The target is a protein known here simply as Lipoprotein.

Target sequence: MKKIALLTVLLALSGCVQVDDYREVVKTPAPAGLAGYWQSQGPQSEMVSPEAIATLVVTPEGDTLDCRQWQRVIALPGKLTQRSDDWYNVTNKRDVYSVEREGDTLEYAGMTMKRVERPTQECADYLQKNPLETKLP

Starting binder: DELVEALRRFFLENADYFDFYDRMQREHPEVFQRFLRSLKNGEFSPKEQRRVNWFLLFYPPDDQ

This is the structural model for those sequences.
């Protein structure tokens, strides 16, 4: 049985892991301090774009929005879920991204984010047209 | 494939040319898809990988 080799390959691809069926993802309420708006700080690098901005919205009930803007907006609703002591966002395109708090910052999808009081106008416009089931105040 | 490699090099050196990529996707879809797959399957430095990851959200390759 080559379970160890297969598991090693799956672990090596964990940054690109997908769930089989988004409808079966168990949505988990956010732990204290995670609900709110989180936004990438400044340009990601010269290699991405100075104008690329990522916003992650997390509701207390665990609804999420992964909102990326780079000349246009791609916004993906999702579900916050927990496995053991680790937290994840699963988007409606079935992609899995780890979510990790470090003090007053959040590590998400390879980005360091800080809490902000409101999303970008572009992401707010998306939310107005496509409200999450649980709204943030 | 010389055209795919030229596109890859242009992509790594230039940030905000979405109108050009849209045109390539529309007018040369087979070449553009080979380019996208080369990005998905390629090896990049950490900074380059971040751009690739962001770009492929906006231009996902057809193959799953």
């Amino acid at each position: 049985m080559k379970k160890i080799a297969l598991l090693t390959v799956l672990l090596a691809l964990s940054g690109c892991v997908q769930v089989d069926d988004y409808r079966e993802v168990v949505k988990t309420p956010a732990p204290a301090g995670l609900a709110g708006y989180w936004q990438s700080q400044g340009p990601q690098s010269e290699m991405v774009s100075p104008e690329a901005i990522a916003t992650l919205v997390v509701t207390p009930e665990g609804d999420t929005l992964d909102c990326r803007q780079w000349q246009r907006v791609i916004a993906l609703p999702g579900k916050l879920t927990q496995r053991s002591d680790d937290w994840y966002n699963v988007t409606n395109k079935r992609d899995v991204y780890s979510v990790e708090r470090e003090g007053d910052t959040l590590e998400y999808a390879g980005m360091t984010m800080k809490r902000v009081e409101r999303p970008t106008q572009e992401c707010a416009d998306y939310l107005q047209k496509n409200p999450l089931e649980t709204k943030l105040p | 494939d010389e055209l795919v490699e030229a596109l890859r090099r242009f992509f790594l050196e230039n940030a905000d040319y979405f109108d050009f990529y849209d045109r390539m996707q529309r007018e040369h879809p087979e070449v553009f898809q080979r380019f996208l797959r080369s990005l998905k399957n390629g090896e990049f430095s950490p900074k380059e990988q971040r751009r690739v990851n962001w770009f492929l959200l906006f231009y996902p390759p057809d193959d799953q």

Nothing here was measured in a lab: all structures and outcomes are computed predictions.

The first step, R8F, has essentially no effect on predicted binding to the target. It replaces a flexible, positively charged arginine in the binder's first helix with an aromatic ring. Neither version can be placed reliably on the target, so there are no contacts to compare, and the starting design stays as the running best.

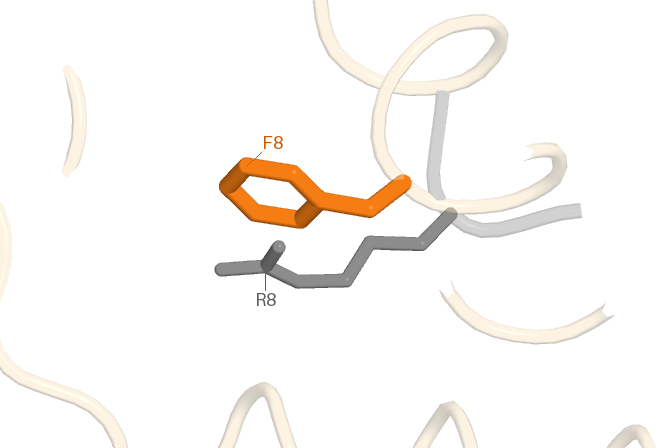
R8F, with the old side chain in gray and the new one in orange; target residues are blue in the close-ups, but none is near enough to appear here. Throughout, dashed lines are the polar contacts of just the one model drawn; only those that persist from model to model count as bonds in the text.

Following R51F, in the binder's fourth helix, predicted binding is reduced. Phenylalanine removes the charge of Arg51 but keeps the position bulky and makes it more rigid. The binding mode is uncertain before and after, so the loss can't be traced to a particular contact.

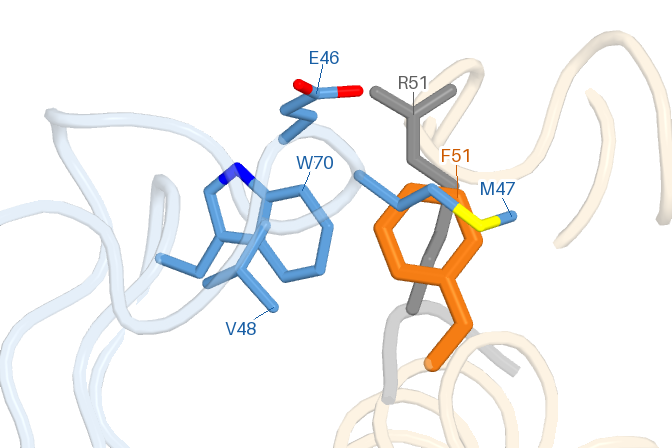
R51F beside target Glu46, Met47, Val48 and Trp70.

With L57K + F58A + Q64L included, the binder is expected to underperform the running best. Two neighboring hydrophobic residues in helix 4 give way to a charged lysine and a small alanine, while the C-terminal glutamine becomes leucine. Losing nonpolar surface from the helix could be the cost, but without a dependable complex that is a guess, and the three edits can't be separated.

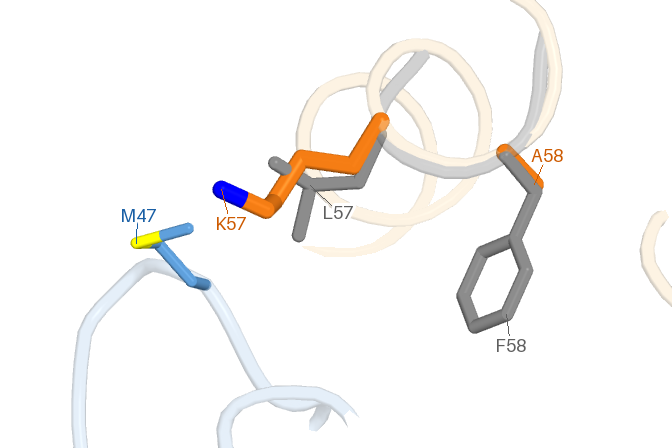
F58A and L57K near target Met47, with the old binder laid onto the new pose.

D16N + E48S + R51Y is predicted to be unfavorable. It neutralizes an acid in the binder loop after helix 1, and both an acid and a base in helix 4, where position 51 again receives a ring. The docking remains unresolved and gives no clue to which change matters.

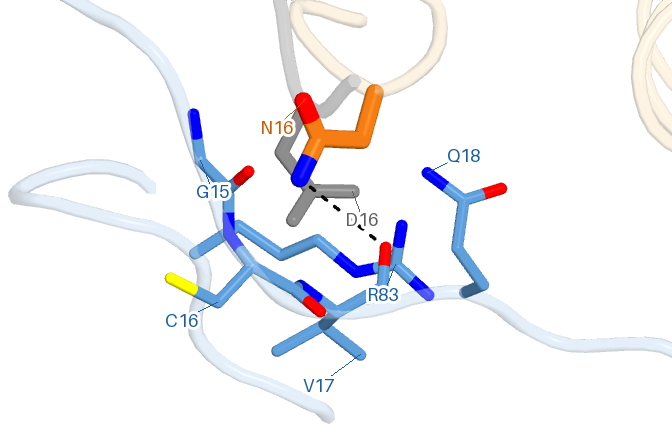
D16N with target Gly15, Cys16, Val17, Gln18 and Arg83, the old binder superimposed on the new pose.

After R51Q + L57Q + F58Y, modelled binding is weaker. All three edits sit in helix 4, which loses a positive charge and becomes more polar at positions 57 and 58. There are no trustworthy contacts to explain the result.

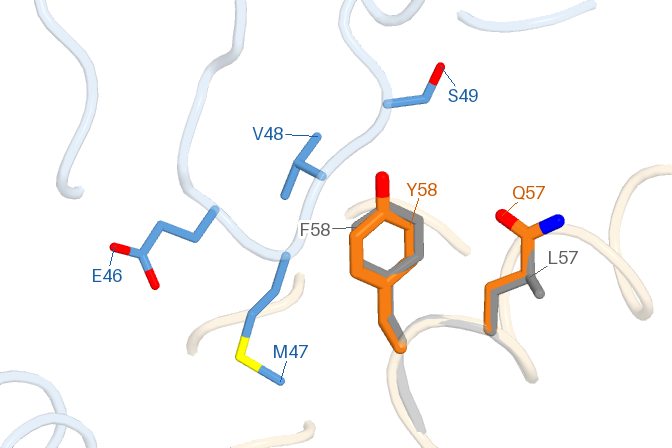
F58Y and L57Q near target Glu46, Met47, Val48 and Ser49, with the old binder overlaid on the new pose.

A binder carrying D22E is expected to fall behind the running best. This edit in helix 2 keeps the negative charge and lengthens the side chain by one methylene. Why so conservative a change should hurt is unclear, since neither binder has a settled position on the target.

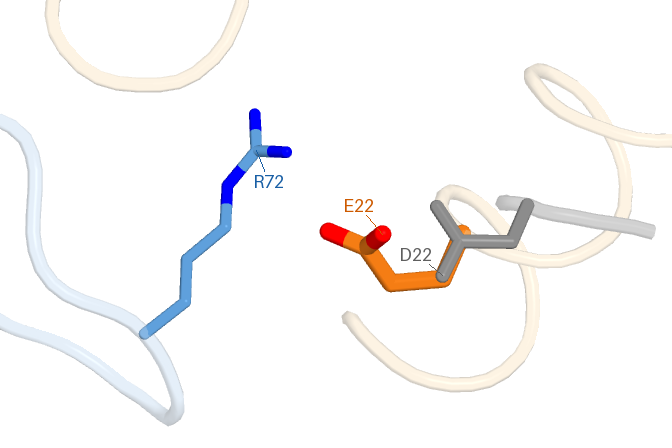
D22E and target Arg72.

F18N + D22W + F58W comes out as unfavorable in the prediction. Helix 2 loses an aromatic ring at position 18 and gains a large one in place of the acid at 22, while the ring at 58 in helix 4 grows. With the complex still ill-defined, no single edit can be blamed.

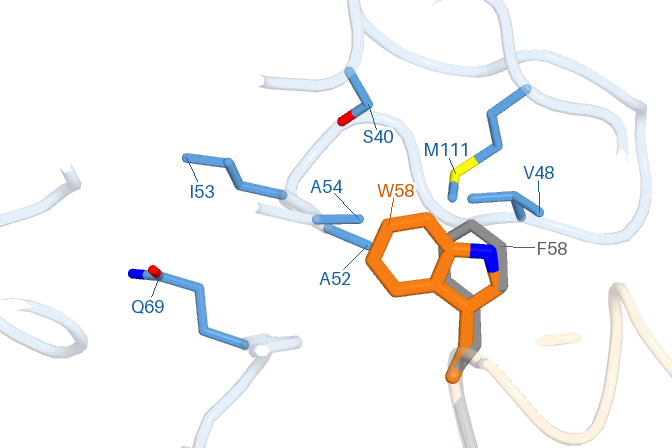
F58W among target residues including Val48, Ala52, Ile53, Gln69 and Met111, with the old binder laid onto the new pose.

Following F18Y, computed binding drops. The only difference is a hydroxyl at the tip of the binder's Phe18 ring. Such a group is costly to bury without a hydrogen-bond partner, though the placement is too doubtful to say whether that happens here.

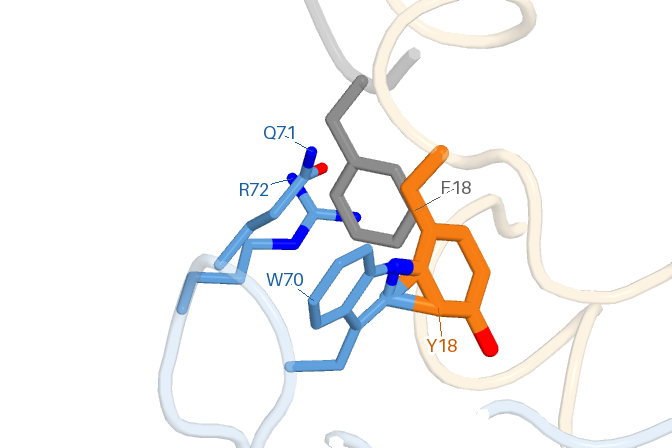
F18Y beside target Trp70, Gln71 and Arg72.

With R51H in place, the binder is predicted to trail the running best. Histidine is shorter than arginine and mostly neutral, but it is another rigid ring at this helix 4 position. Like phenylalanine, it leaves the binding mode undetermined.

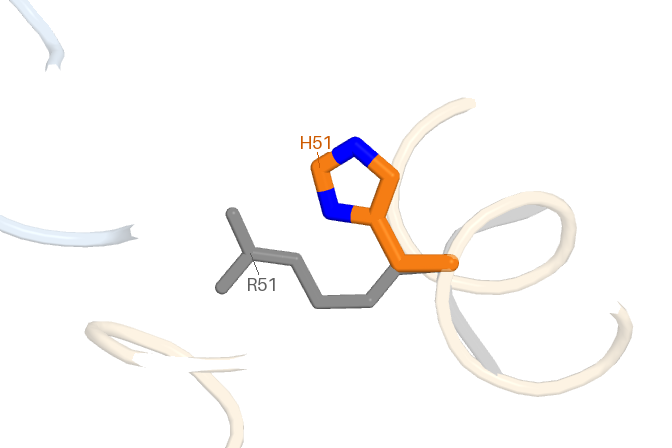
R51H, with the old binder superimposed on the new pose and no target residue close enough to draw.

W54Q is unfavorable for predicted binding. It exchanges the broad indole of the binder's Trp54, in helix 4, for a smaller polar amide. Tryptophans often anchor interfaces, so lost packing is a plausible reason, although neither model is firm enough to show it.

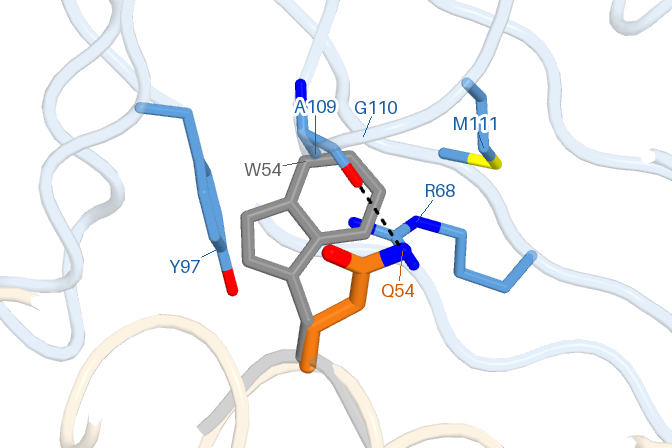
W54Q with target Arg68, Tyr97, Ala109, Gly110 and Met111, the old binder overlaid on the new pose.

After R51W, predicted binding is again reduced, and the docking is still unreliable. Phenylalanine, histidine and tryptophan have now each done worse than arginine as single edits at binder position 51. The running best is still the unedited starting design.

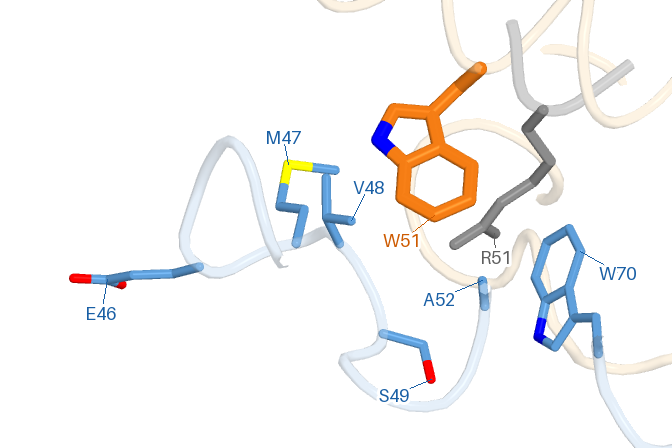
R51W near target Glu46, Met47, Val48, Ser49, Ala52 and Trp70.

With R51A, the binder is expected to outbind the running best. The Arg51 design had no reliable placement, whereas this one settles onto the target with Ala51 resting against target Met47, a loop residue. A reasonable inference is that there is little room here: a methyl group lets helix 4 approach the methionine, while larger side chains keep it away. That fits the three single ring substitutions as well as the combinations containing tyrosine or glutamine. Alanine's strong preference for helices may also help. R51A is carried forward.

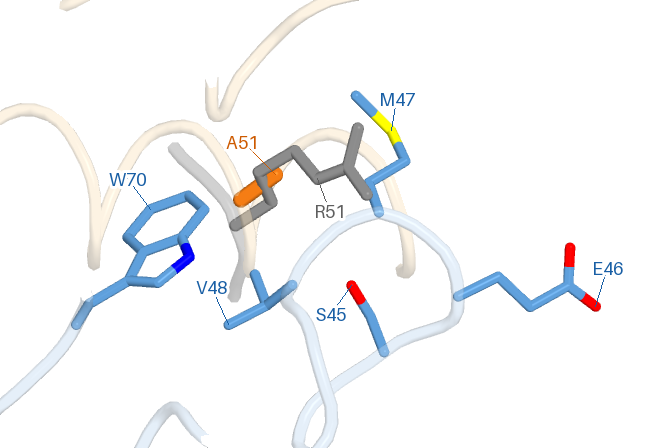
R51A with target Ser45, Glu46, Met47, Val48 and Trp70.

F18I, made on the new running best, is predicted to be strongly unfavorable. The binder's Phe18 lies against the target loop formed by Trp70, Gln71 and Arg72, and with isoleucine the complex is no longer well defined. Both side chains are hydrophobic, so shape probably matters. A flat ring suits the flat indole, amide and guanidinium groups of that loop better than a short, branched chain does. The earlier loss with F18Y suggests that an unsubstituted ring is preferred, too.

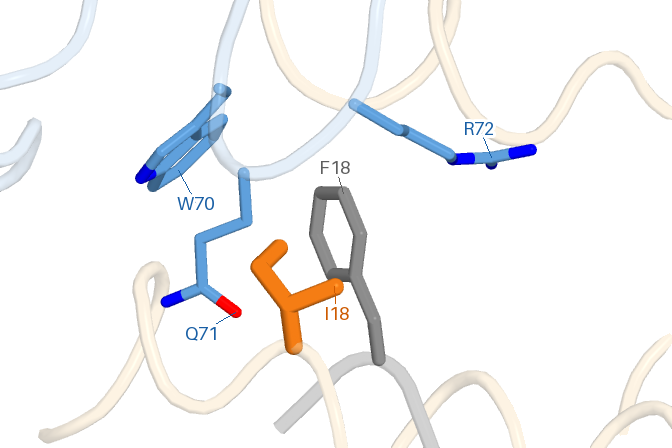
F18I beside target Trp70, Gln71 and Arg72.

Following D16K, modelled binding is reduced. Asp16, in the binder loop leading into helix 2, leans on target Trp70 and hydrogen-bonds through its backbone to target Gln71. With lysine, the placement becomes uncertain. Lysine could in principle make the same backbone bond, so the likelier causes are an altered loop shape or a positive charge brought toward the target loop that carries Arg72.

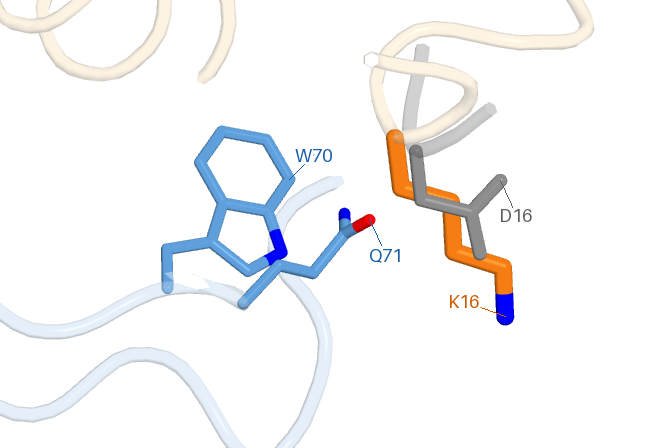
D16K next to target Trp70 and Gln71.

Once K47D is included, the binder is predicted to outperform the running best. Lys47, in helix 4, only grazes target Ser45, Glu46 and Met47. Asp47 sits snugly against Ser45 and Glu46 and forms a hydrogen bond to the backbone of Glu46. Elsewhere, the binder's Phe11 and Ala15 come into contact with target Met47.

Charge alone would argue against this edit, because it puts an acid close to target Glu46. A short carboxylate is a good acceptor for a backbone NH, however, and that bond and the closer fit seem to outweigh the repulsion. The running best now carries K47D + R51A.

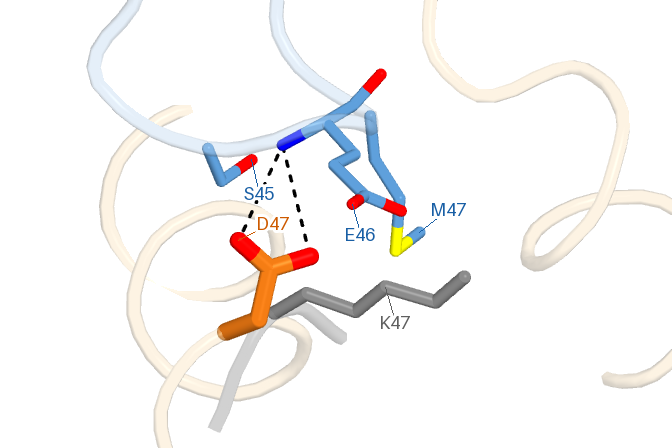
K47D with target Ser45, Glu46 and Met47.

K40R + E48Q + L57F is strongly favorable in the prediction. Binder position 40, in helix 3, has no lasting contact with the target as either lysine or arginine. Position 48 touches target Met47 both before and after losing its charge. The clearest change is at 57, where leucine reaches only target Arg68, while phenylalanine spreads across Asp66, Arg68, Ile74 and Leu76 on the target's strands. The binder's Asp47 also gains side-chain and backbone hydrogen bonds to target Ser45, and its Trp54 now meets target Met111.

The broader ring is an attractive explanation, since it can cover the nonpolar side chains of Ile74 and Leu76, but this step alone can't divide the credit. All three edits are kept.

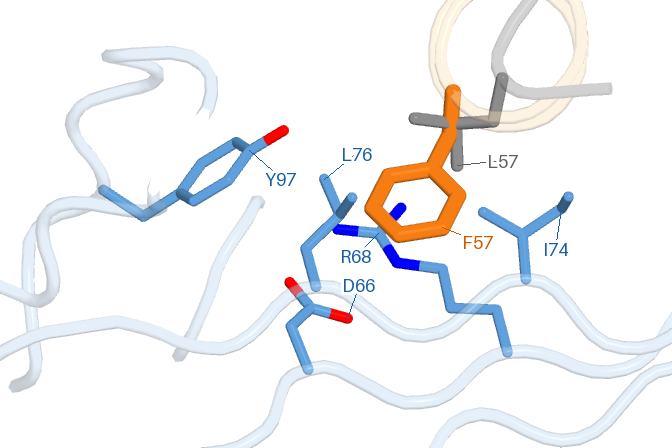
L57F among target Asp66, Arg68, Ile74, Leu76 and Tyr97.

Following Q64Y, predicted binding is sharply reduced. Gln64, the binder's C-terminal residue, only brushes target Arg94. Tyrosine finds no stable contact there, and the binder shifts on the target. The loss of so light a contact doesn't account for so large a drop, and the edit is discarded.

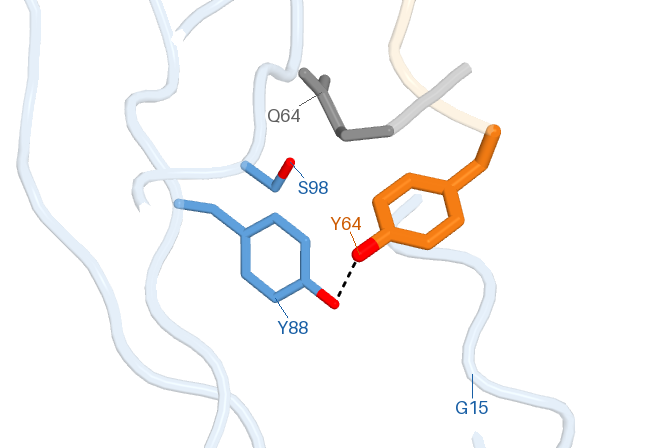
Q64Y with target Gly15, Tyr88 and Ser98, the old binder laid onto the new pose.

With L12V + F55L + F58Y, the binder is expected to fall far short of the running best. Leu12, in helix 1, is in firm contact with target Met47, which the shorter valine hardly reaches. Likewise, Phe55 in helix 4 rests on target Trp70, while leucine only skims it. Phe58 fits against target Arg68, Gln69, Trp70, Arg72 and Ile74. Tyrosine keeps most of that packing and adds hydrogen bonds to the backbone of Arg68, Gln69, Trp70 and Arg72.

The new hydrogen bonds don't rescue the combination. Looser packing around Met47 and Trp70 may be responsible, or the hydroxyl may cost more to strip of water than it earns back. None of these edits is tested alone, and none is kept.

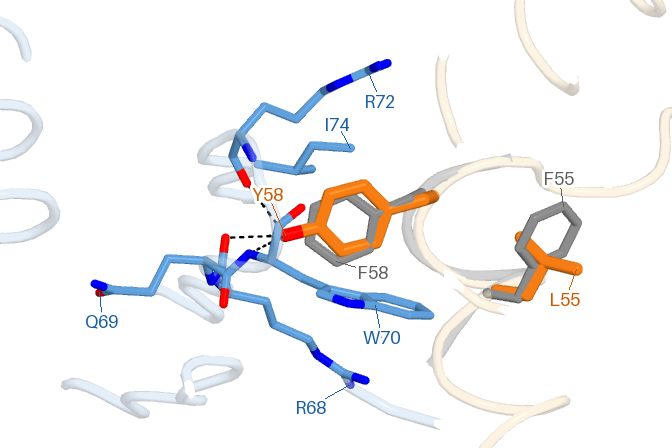
F58Y and F55L with target Arg68, Gln69, Trp70, Arg72 and Ile74.

F57L is predicted to be strongly unfavorable. Returning binder position 57 to leucine gives up the contacts with target Asp66, Ile74 and Leu76 and leaves only Arg68. Because the binder's Arg40 and Gln48 stay in place, this reversal isolates Phe57 and shows that it matters a great deal in this design, probably because the ring spans a patch that leucine can't. Whether K40R and E48Q add anything remains open. Phe57 stays.

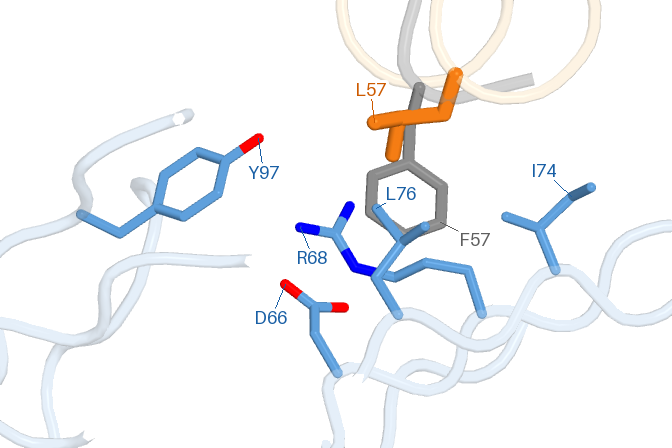
F57L among target Asp66, Arg68, Ile74, Leu76 and Tyr97.

The best design overall carries K40R + K47D + E48Q + R51A + L57F. It is predicted to bind far better than the starting design, and its interface is modelled with confidence.

Final binder: DELVEALRRFFLENADYFDFYDRMQREHPEVFQRFLRSLRNGEFSPDQQRAVNWFLFFYPPDDQ

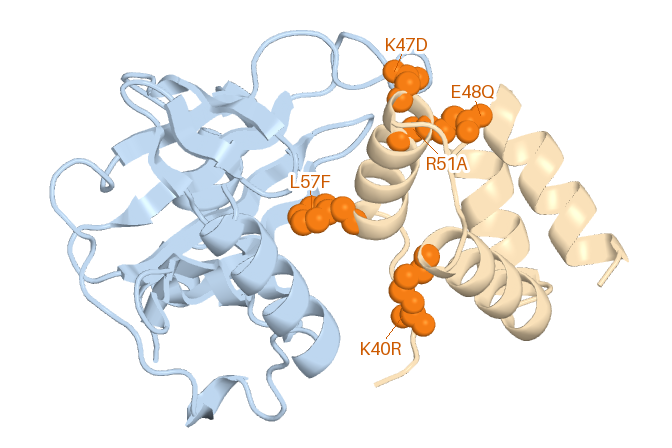
The whole final complex, with the target in pale blue, the binder in pale orange and the side chains that differ from the start as orange spheres.

For this target, the predictions favor a binder whose fourth helix lies close against the surface, with a small residue at one spot and aromatic rings beyond it. The small residue is Ala51, facing target Met47, which is also surrounded by the binder's Phe11, Leu12, Ala15 and Gln48. Among the binder's rings, Trp54 reaches a broad stretch of the target that includes Val48, Ile53, Arg68, Trp70 and Met111. Phe55 meets target Trp70, Phe57 covers the strand patch around target Ile74 and Leu76, and Phe58 lies against target Arg68, Trp70 and their neighbors. The evidence is most direct for Ala51 and Phe57, whereas positions 55 and 58 are changed only alongside other edits.

Around that core, the predictions favor phenylalanine at binder position 18, against the target loop from Trp70 to Arg72, and short acidic side chains at 16, 22 and 47. Asp16 sits by target Trp70 and Gln71, Asp22 forms a salt bridge with target Arg72, and Asp47 hydrogen-bonds to target Ser45 and the backbone of Glu46. The binder's Arg50 adds a hydrogen bond to the backbone of target Gln44, although no edit tests it.

On the binder, the predictions argue against bulky side chains at 51, glutamine at 54, leucine in place of the ring at 57, and isoleucine or tyrosine at 18. They also disfavor lysine at 16, the longer glutamate at 22 and, for reasons the contacts don't reveal, tyrosine at the C-terminus.